Interviewer: The target is the OmpR family response regulator MtrA from Actinoplanes: MNQNLVVIAEDDREVRDVLSFAVESAGHRAIGVRDGRTALRVLLVARPVALITDVLKPDMNGLELCRLARDSGDGRTAILMVSANAHQHDMRAGLRAGADRYLTKPVISQQLVAEMRDVITARGTVAAITAPNGAAGIGDNPRGLEGAPSAG

The starting minibinder is: PPGTSKEELLRLAARIAKKLAKTPEDKAEYEAIRAEILAGESDVPDPDIPNRMLEFLFRLISKAKQ

A model of the two together, with the target as the first chain:
Amino acid sequence: MNQNLVVIAEDDREVRDVLSFAVESAGHRAIGVRDGRTALRVLLVARPVALITDVLKPDMNGLELCRLARDSGDGRTAILMVSANAHQHDMRAGLRAGADRYLTKPVISQQLVAEMRDVITARGTVAAITAPNGAAGIGDNPRGLEGAPSAG
Amino acid sequence: PPGTSKEELLRLAARIAKKLAKTPEDKAEYEAIRAEILAGESDVPDPDIPNRMLEFLFRLISKAKQ
């Protein structure tokens, strides 16, 4: 897993560039992609720590991207969906598809980055708990060298 | 080089505002926030000034899509 890389799947160039800047200002590296297929390829090759995607895309909607990312990966990538739609059934659909967060537009860039980092931390904690040592404990999981996702 | 994220922010903001800041109010808001960013090398840190520009740009983009 690339612990610093964030993929931004957004077809609107201006949105993509604003989100990329916000993510990079928080100390991550951003890769902006225009479509879901390219996002999925980057997910599988680069194993980013997070994916930020909107629901609607020209080739693949965000729900399908979430499902494919979960089916094809090891479940470590944080996934945040951003949508204009705040209806509860649409938020539930996003979470069922595998998103960790579903944020409604307008999104404050500070809030988006905070939510992303919270999910990254939570998924790092879960991975540590399920490590081969089997023990949950602060500082008791010194695997160190096995943080990368398996080659696939 | 990426020696200043401030310069990158101002270039991004100029490009987006040129396209999307259509009303006098939006142009004035862009210029006000830009001026604060340029003055932000004074000795008083405001960690929210770059975020205010990003939120303004996001609002411009959202308005253009409606």

Designer: All structures and binding outcomes here are computer predictions, not measurements.

Interviewer: What does the binder swap p.Leu9Lys do?

Designer: It is predicted to be very harmful. Leu9, in the binder's first helix, rests against target Phe21, and with lysine the binder has no reliable placement. A charge probably suits that aromatic surface poorly.

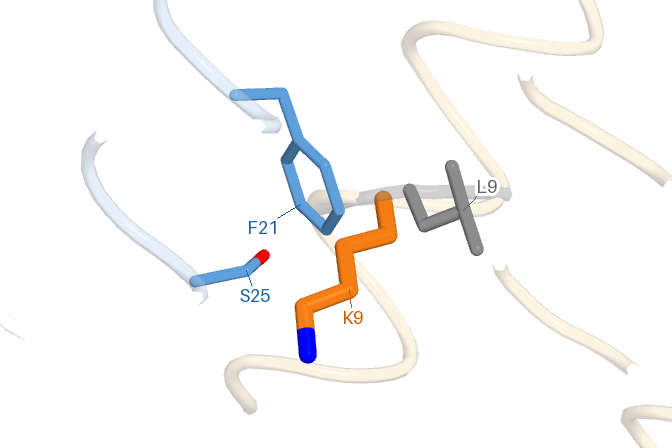
The p.Leu9Lys swap overlaid on the earlier pose, with the old side chain gray, the new one orange, and target Phe21 and Ser25 blue. Here and below, any dashes link polar atoms that lie close in one sampled model; the text follows the consensus of the predictions, so the two can differ.

Interviewer: And an uncharged replacement, p.Leu9Asn?

Designer: Predicted affinity again decreases sharply, and the pose is uncertain. Taken together, these mutants suggest that target Phe21 needs a nonpolar partner.

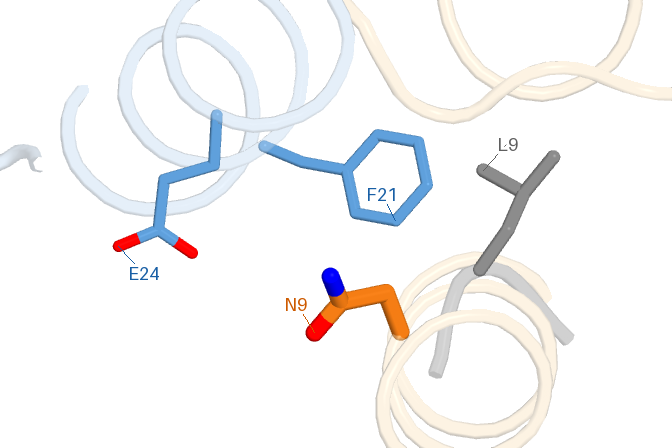
The p.Leu9Asn swap overlaid on the earlier pose, with target Phe21 and Glu24.

Interviewer: What about p.Leu54His, in the third helix?

Designer: That is expected to hurt. Leu54 nestles among target Val18, Phe21, Ala22 and Ser109. The mutant has no dependable pose, perhaps because a polar ring fits this largely greasy patch badly.

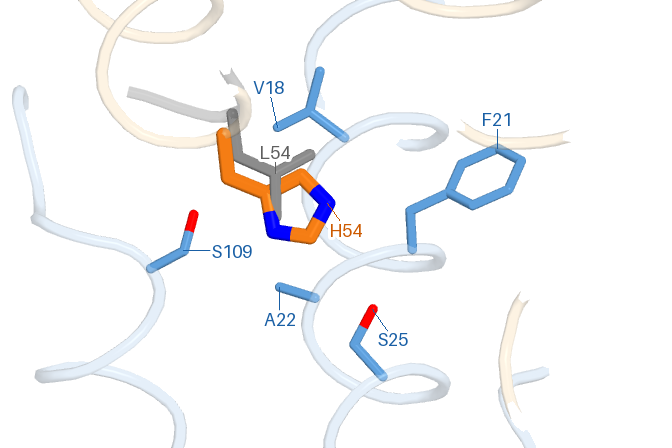
The p.Leu54His swap with target Val18, Phe21, Ala22, Ser25 and Ser109.

Interviewer: How does p.Arg15Asp fare, in the first helix?

Designer: It is predicted to diminish binding. Arg15 forms salt bridges with target Glu14 and Asp17, though it lies near target Arg13. Aspartate's contacts are uncertain, but those acids would plausibly repel it.

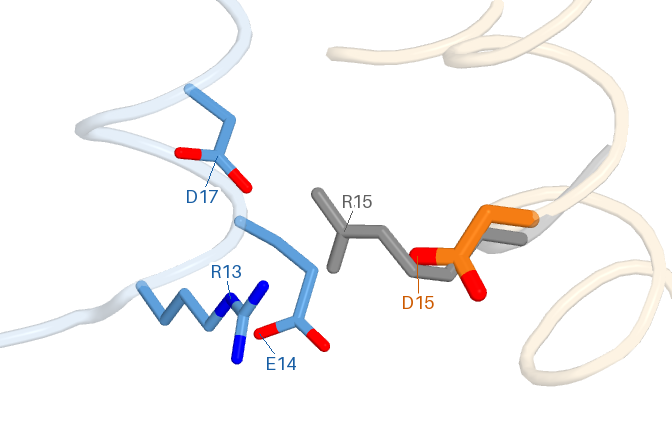
The p.Arg15Asp swap with target Arg13, Glu14 and Asp17.

Interviewer: And p.Leu12Phe, a turn away?

Designer: It is expected to reduce affinity greatly. Leu12 lies against target Asp17, Val18 and Phe21. No convincing arrangement emerges with phenylalanine, which is still hydrophobic but may be too bulky.

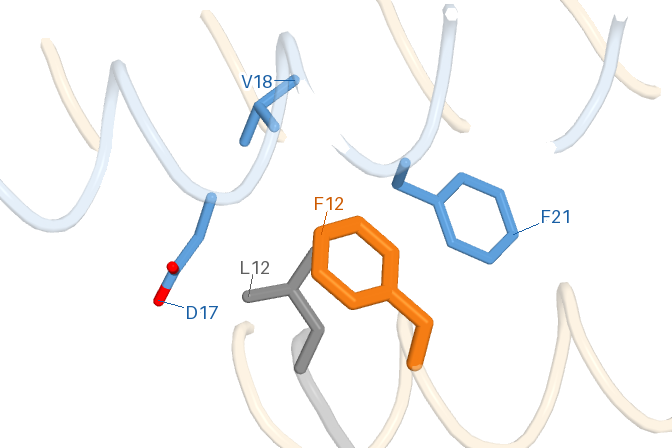
The p.Leu12Phe swap with target Asp17, Val18 and Phe21.

Interviewer: What happens with p.Ser62Glu, in the third helix?

Designer: Predicted affinity increases, making this the running best. Serine has no lasting contact, whereas glutamate reaches target Lys105 and Pro106, and binder Phe58 gains contact with target Val107. An acid probably complements the lysine's positive charge.

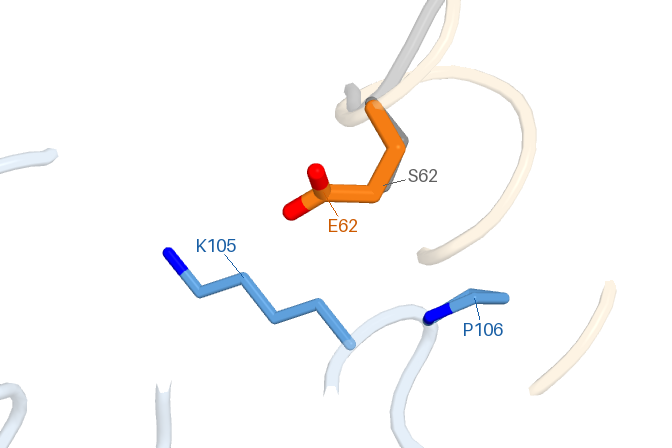
The p.Ser62Glu swap with target Lys105 and Pro106.

Interviewer: From there, what about p.Glu62Arg?

Designer: It is predicted to be harmful. Arginine keeps contact with target Pro106 but loses Lys105, as might follow from like charges repelling.

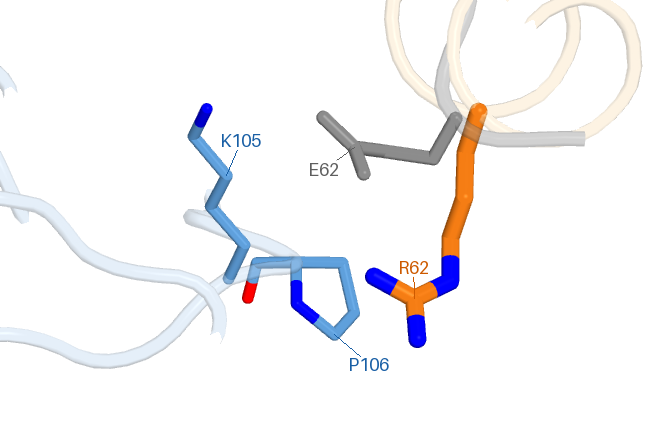
The p.Glu62Arg swap with target Lys105 and Pro106.

Interviewer: And p.Leu54Glu together with p.Leu57Tyr?

Designer: The pair is expected to hurt badly. Both leucines touch target Val18, and the mutant cannot be placed reliably. Burying a charge or crowding in a ring could each be responsible.

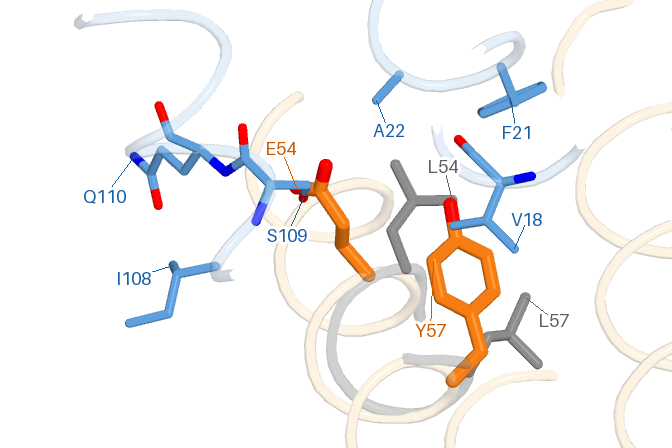
The p.Leu54Glu and p.Leu57Tyr swaps overlaid on the earlier pose, with target residues including Val18, Phe21 and Ala22.

Interviewer: What about p.Lys19Tyr with p.Phe58Trp?

Designer: Predicted affinity decreases steeply. Lys19, in the first helix, forms a salt bridge with target Glu14, while Phe58, in the third, sits against target Val18, Leu19, Val107 and Ser109. The new pose is unresolved, and the cause could be lost charge, added bulk or both.

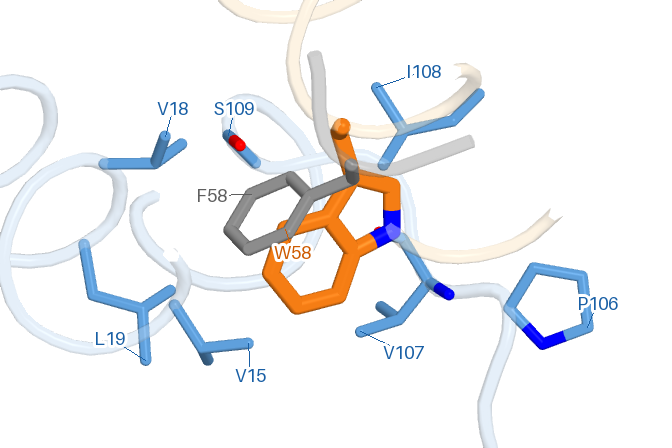
The p.Phe58Trp swap with target residues including Val18, Leu19, Val107 and Ser109.

Interviewer: How does p.Glu62Val compare with the running best?

Designer: It is expected to reduce affinity. Valine touches target Pro106 but not Lys105, and binder Leu54 loses target Ser109. A short, neutral side chain seems a poor substitute for the acid.

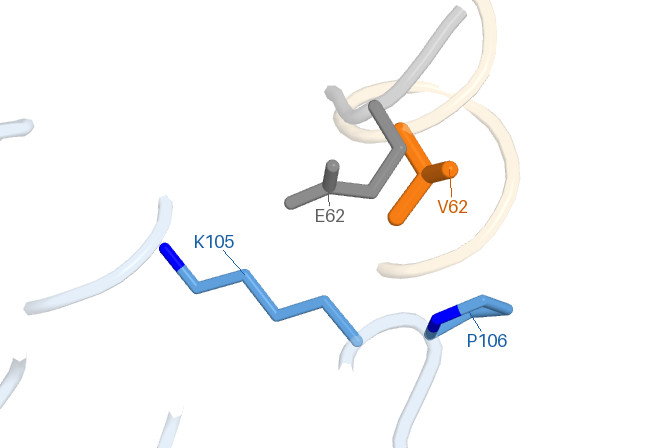
The p.Glu62Val swap with target Lys105 and Pro106.

Interviewer: And p.Ser5Gln with p.Ile61Leu?

Designer: Together they are predicted to be helpful, and both carry forward. In the first helix, Ser5 only grazes target Phe21 and Ser25, while the longer glutamine settles against Ser25. In the third, Leu61 meets target Glu14 and Val15 as isoleucine does, though binder Leu54 loses target Val18. This mutant alone cannot assign the credit.

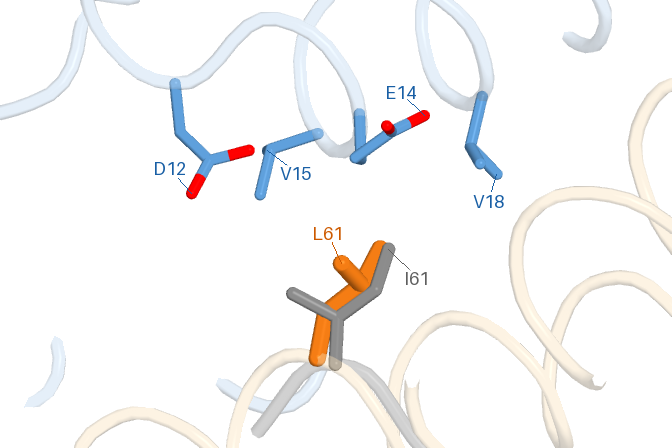
The p.Ile61Leu swap with target Asp12, Glu14, Val15 and Val18.

Interviewer: What do p.Phe58Leu and p.Glu62Ala do together?

Designer: They are predicted to diminish binding. Leu58 keeps target Val18 and Leu19 but trades Val107 for Ser109. Ala62 retains only target Pro106, giving up the salt bridge that glutamate makes with target Lys105 in the running best. Either change may matter.

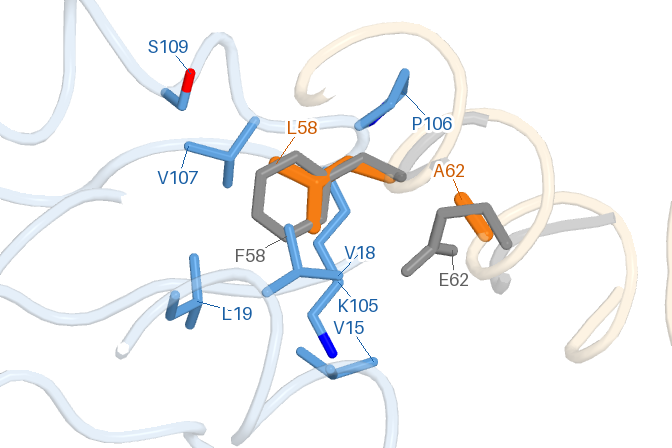
The p.Phe58Leu and p.Glu62Ala swaps with target residues including Val18, Leu19, Lys105 and Val107.

Interviewer: What about p.Leu54Met with p.Leu61Asp?

Designer: That mutant is predicted to be very harmful and has no trustworthy pose. In the running best, Leu54 contacts target Phe21, Ala22 and Ser109, and Leu61 contacts target Glu14 and Val15. Aspartate beside an acid and a valine looks unfavorable, but methionine may contribute too.

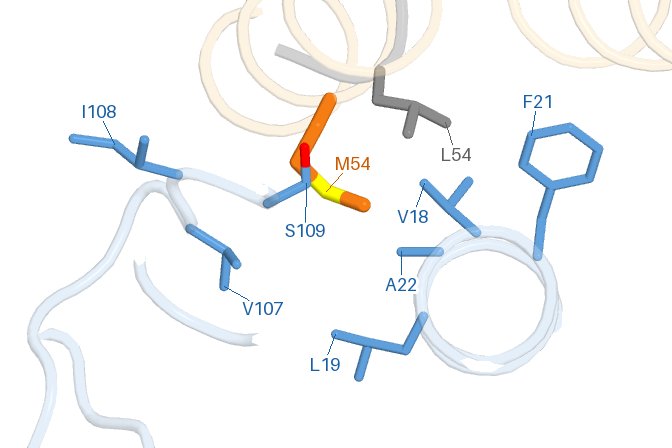
The p.Leu54Met swap overlaid on the earlier pose, with target residues including Phe21, Ala22 and Ser109.

Interviewer: And p.Glu62Trp?

Designer: Predicted affinity decreases. Tryptophan touches target Val15, Lys105 and Pro106 and hydrogen bonds to the backbone of Val107. However, the salt bridge disappears, and binder Phe58 loses target Val107. The added contacts apparently do not compensate.

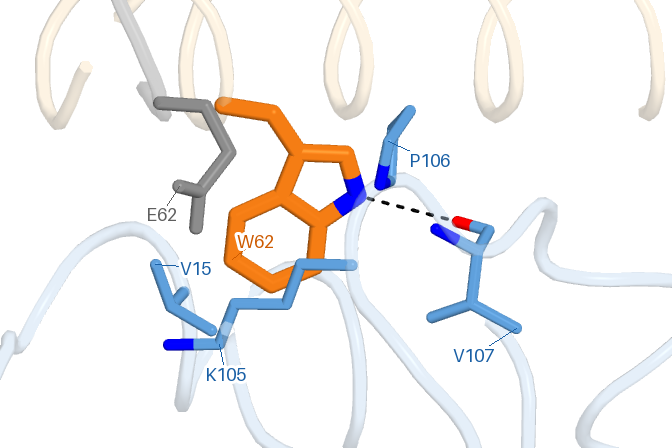
The p.Glu62Trp swap with target Val15, Lys105, Pro106 and Val107.

Interviewer: How about p.Glu55Asn, in the third helix?

Designer: It is predicted to boost binding greatly and joins the running best. Asparagine preserves glutamate's contact with target Ile108 and hydrogen bond to the Ser109 backbone, and adds a hydrogen bond to target Gln110. Binder Phe58 also gains target Ser109, and binder Lys65 gains target Asp12. The shorter, neutral amide may fit this polar spot better.

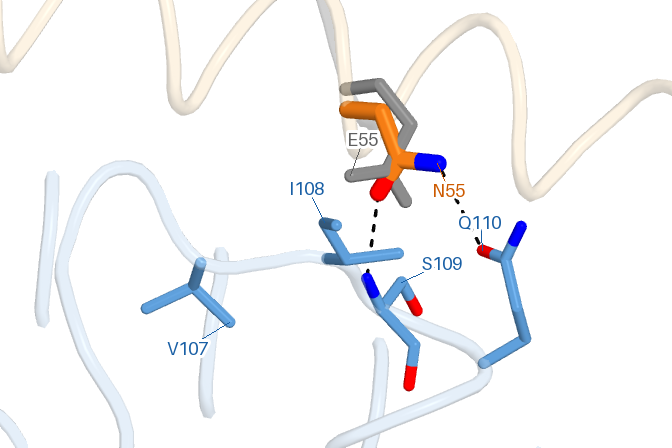
The p.Glu55Asn swap with target Val107, Ile108, Ser109 and Gln110.

Interviewer: What does the reversal p.Leu61Ile do?

Designer: It is predicted to be harmless, with no clear gain, so Leu61 stays. Both isomers contact target Glu14 and Val15, although binder Lys65 no longer leans on target Asp12. This hints that Gln5 drives the earlier paired gain, though the background now differs.

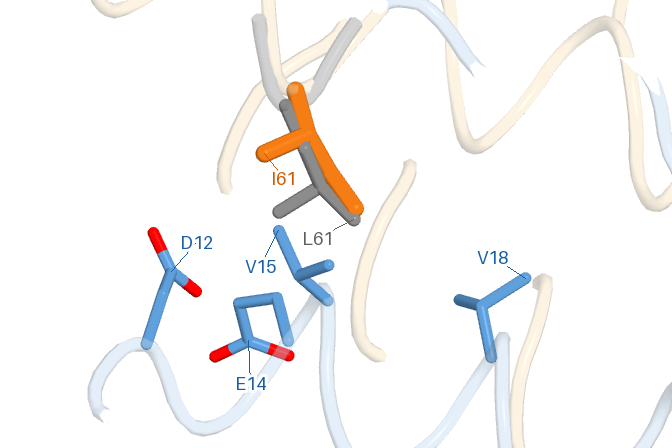
The p.Leu61Ile swap with target Asp12, Glu14, Val15 and Val18.

Interviewer: And p.Pro50Val, in the third helix?

Designer: It is expected to enhance affinity, and it is kept. Proline has no persistent contact, and valine merely brushes target Phe21. Binder Gln5 gains a hydrogen bond to target Ser25, while binder Glu8 eases away from Phe21. Valine's own contact explains little; replacing proline may steady the helix.

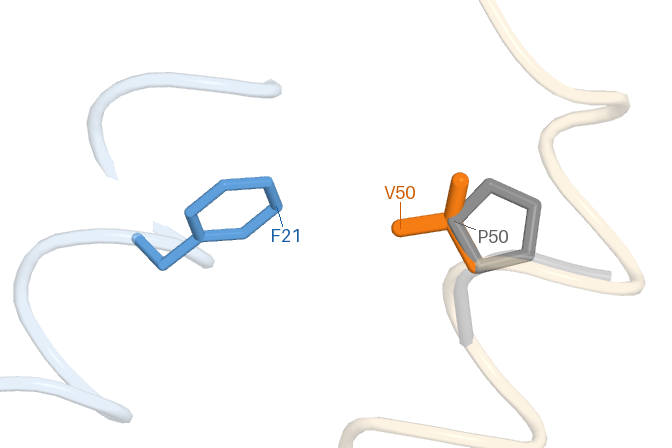
The p.Pro50Val swap with target Phe21.

Interviewer: What happens with p.Arg15Tyr?

Designer: Predicted affinity is about unchanged, and the running best stands. Tyrosine gives up the salt bridges to target Glu14 and Asp17, but rests against Glu14 and hydrogen bonds to it. Removing a positive charge near target Arg13 may also offset the loss.

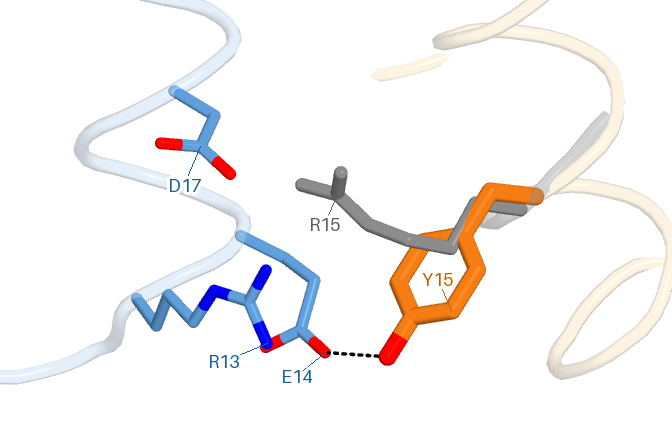
The p.Arg15Tyr swap with target Arg13, Glu14 and Asp17.

Interviewer: And p.Glu8Ala with p.Arg15Ser, both in the first helix?

Designer: They are predicted to be harmless but no improvement, so neither is kept. Either residue at position 8 only skims target Phe21, and Ser15 makes no stable contact. Arginine's salt bridges therefore look dispensable, and aspartate's earlier penalty more likely reflects its negative charge.

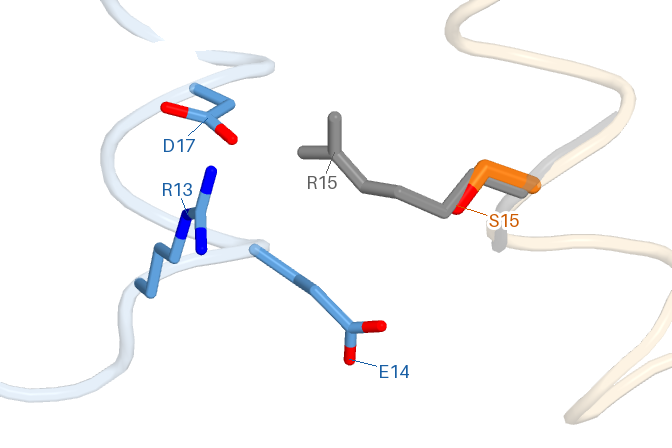
The p.Arg15Ser swap with target Arg13, Glu14 and Asp17.

Interviewer: Which design ranks best overall?

Designer: The one carrying p.Ser5Gln, p.Pro50Val, p.Glu55Asn, p.Ile61Leu and p.Ser62Glu. Its interface is confidently modelled, and its predicted binding is far better than the start's: PPGTQKEELLRLAARIAKKLAKTPEDKAEYEAIRAEILAGESDVPDPDIVNRMLNFLFRLLEKAKQ

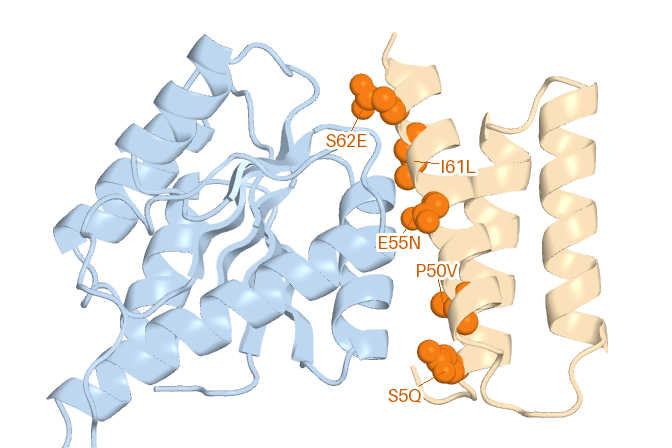
The final complex, with the target pale blue, the binder pale orange and side chains that differ from the start as orange spheres.

Interviewer: What does this target want from a binder?

Designer: The predictions favor a hydrophobic core of binder Leu9, Leu12, Leu54, Leu57 and Phe58 against the target helix bearing Val18, Leu19, Phe21 and Ala22, with leucine or isoleucine at position 61 beside target Val15. The evidence for positions 57 and 58 rests on their contacts and on paired swaps.

Around that core, they favor asparagine at 55 for hydrogen bonds to target Ser109 and Gln110, glutamate at 62 beside target Lys105, valine over proline at 50, and probably glutamine at 5 near target Ser25. Binder Lys19 and Lys65 pair with target Glu14 and Asp12, though neither is varied alone, and position 15 tolerates tyrosine or serine.

They disfavor polar residues at 9 and 54, an aromatic ring at 12, an acid at 15 and possibly 61, and exchanging the acid at 62 for a positive or hydrophobic side chain.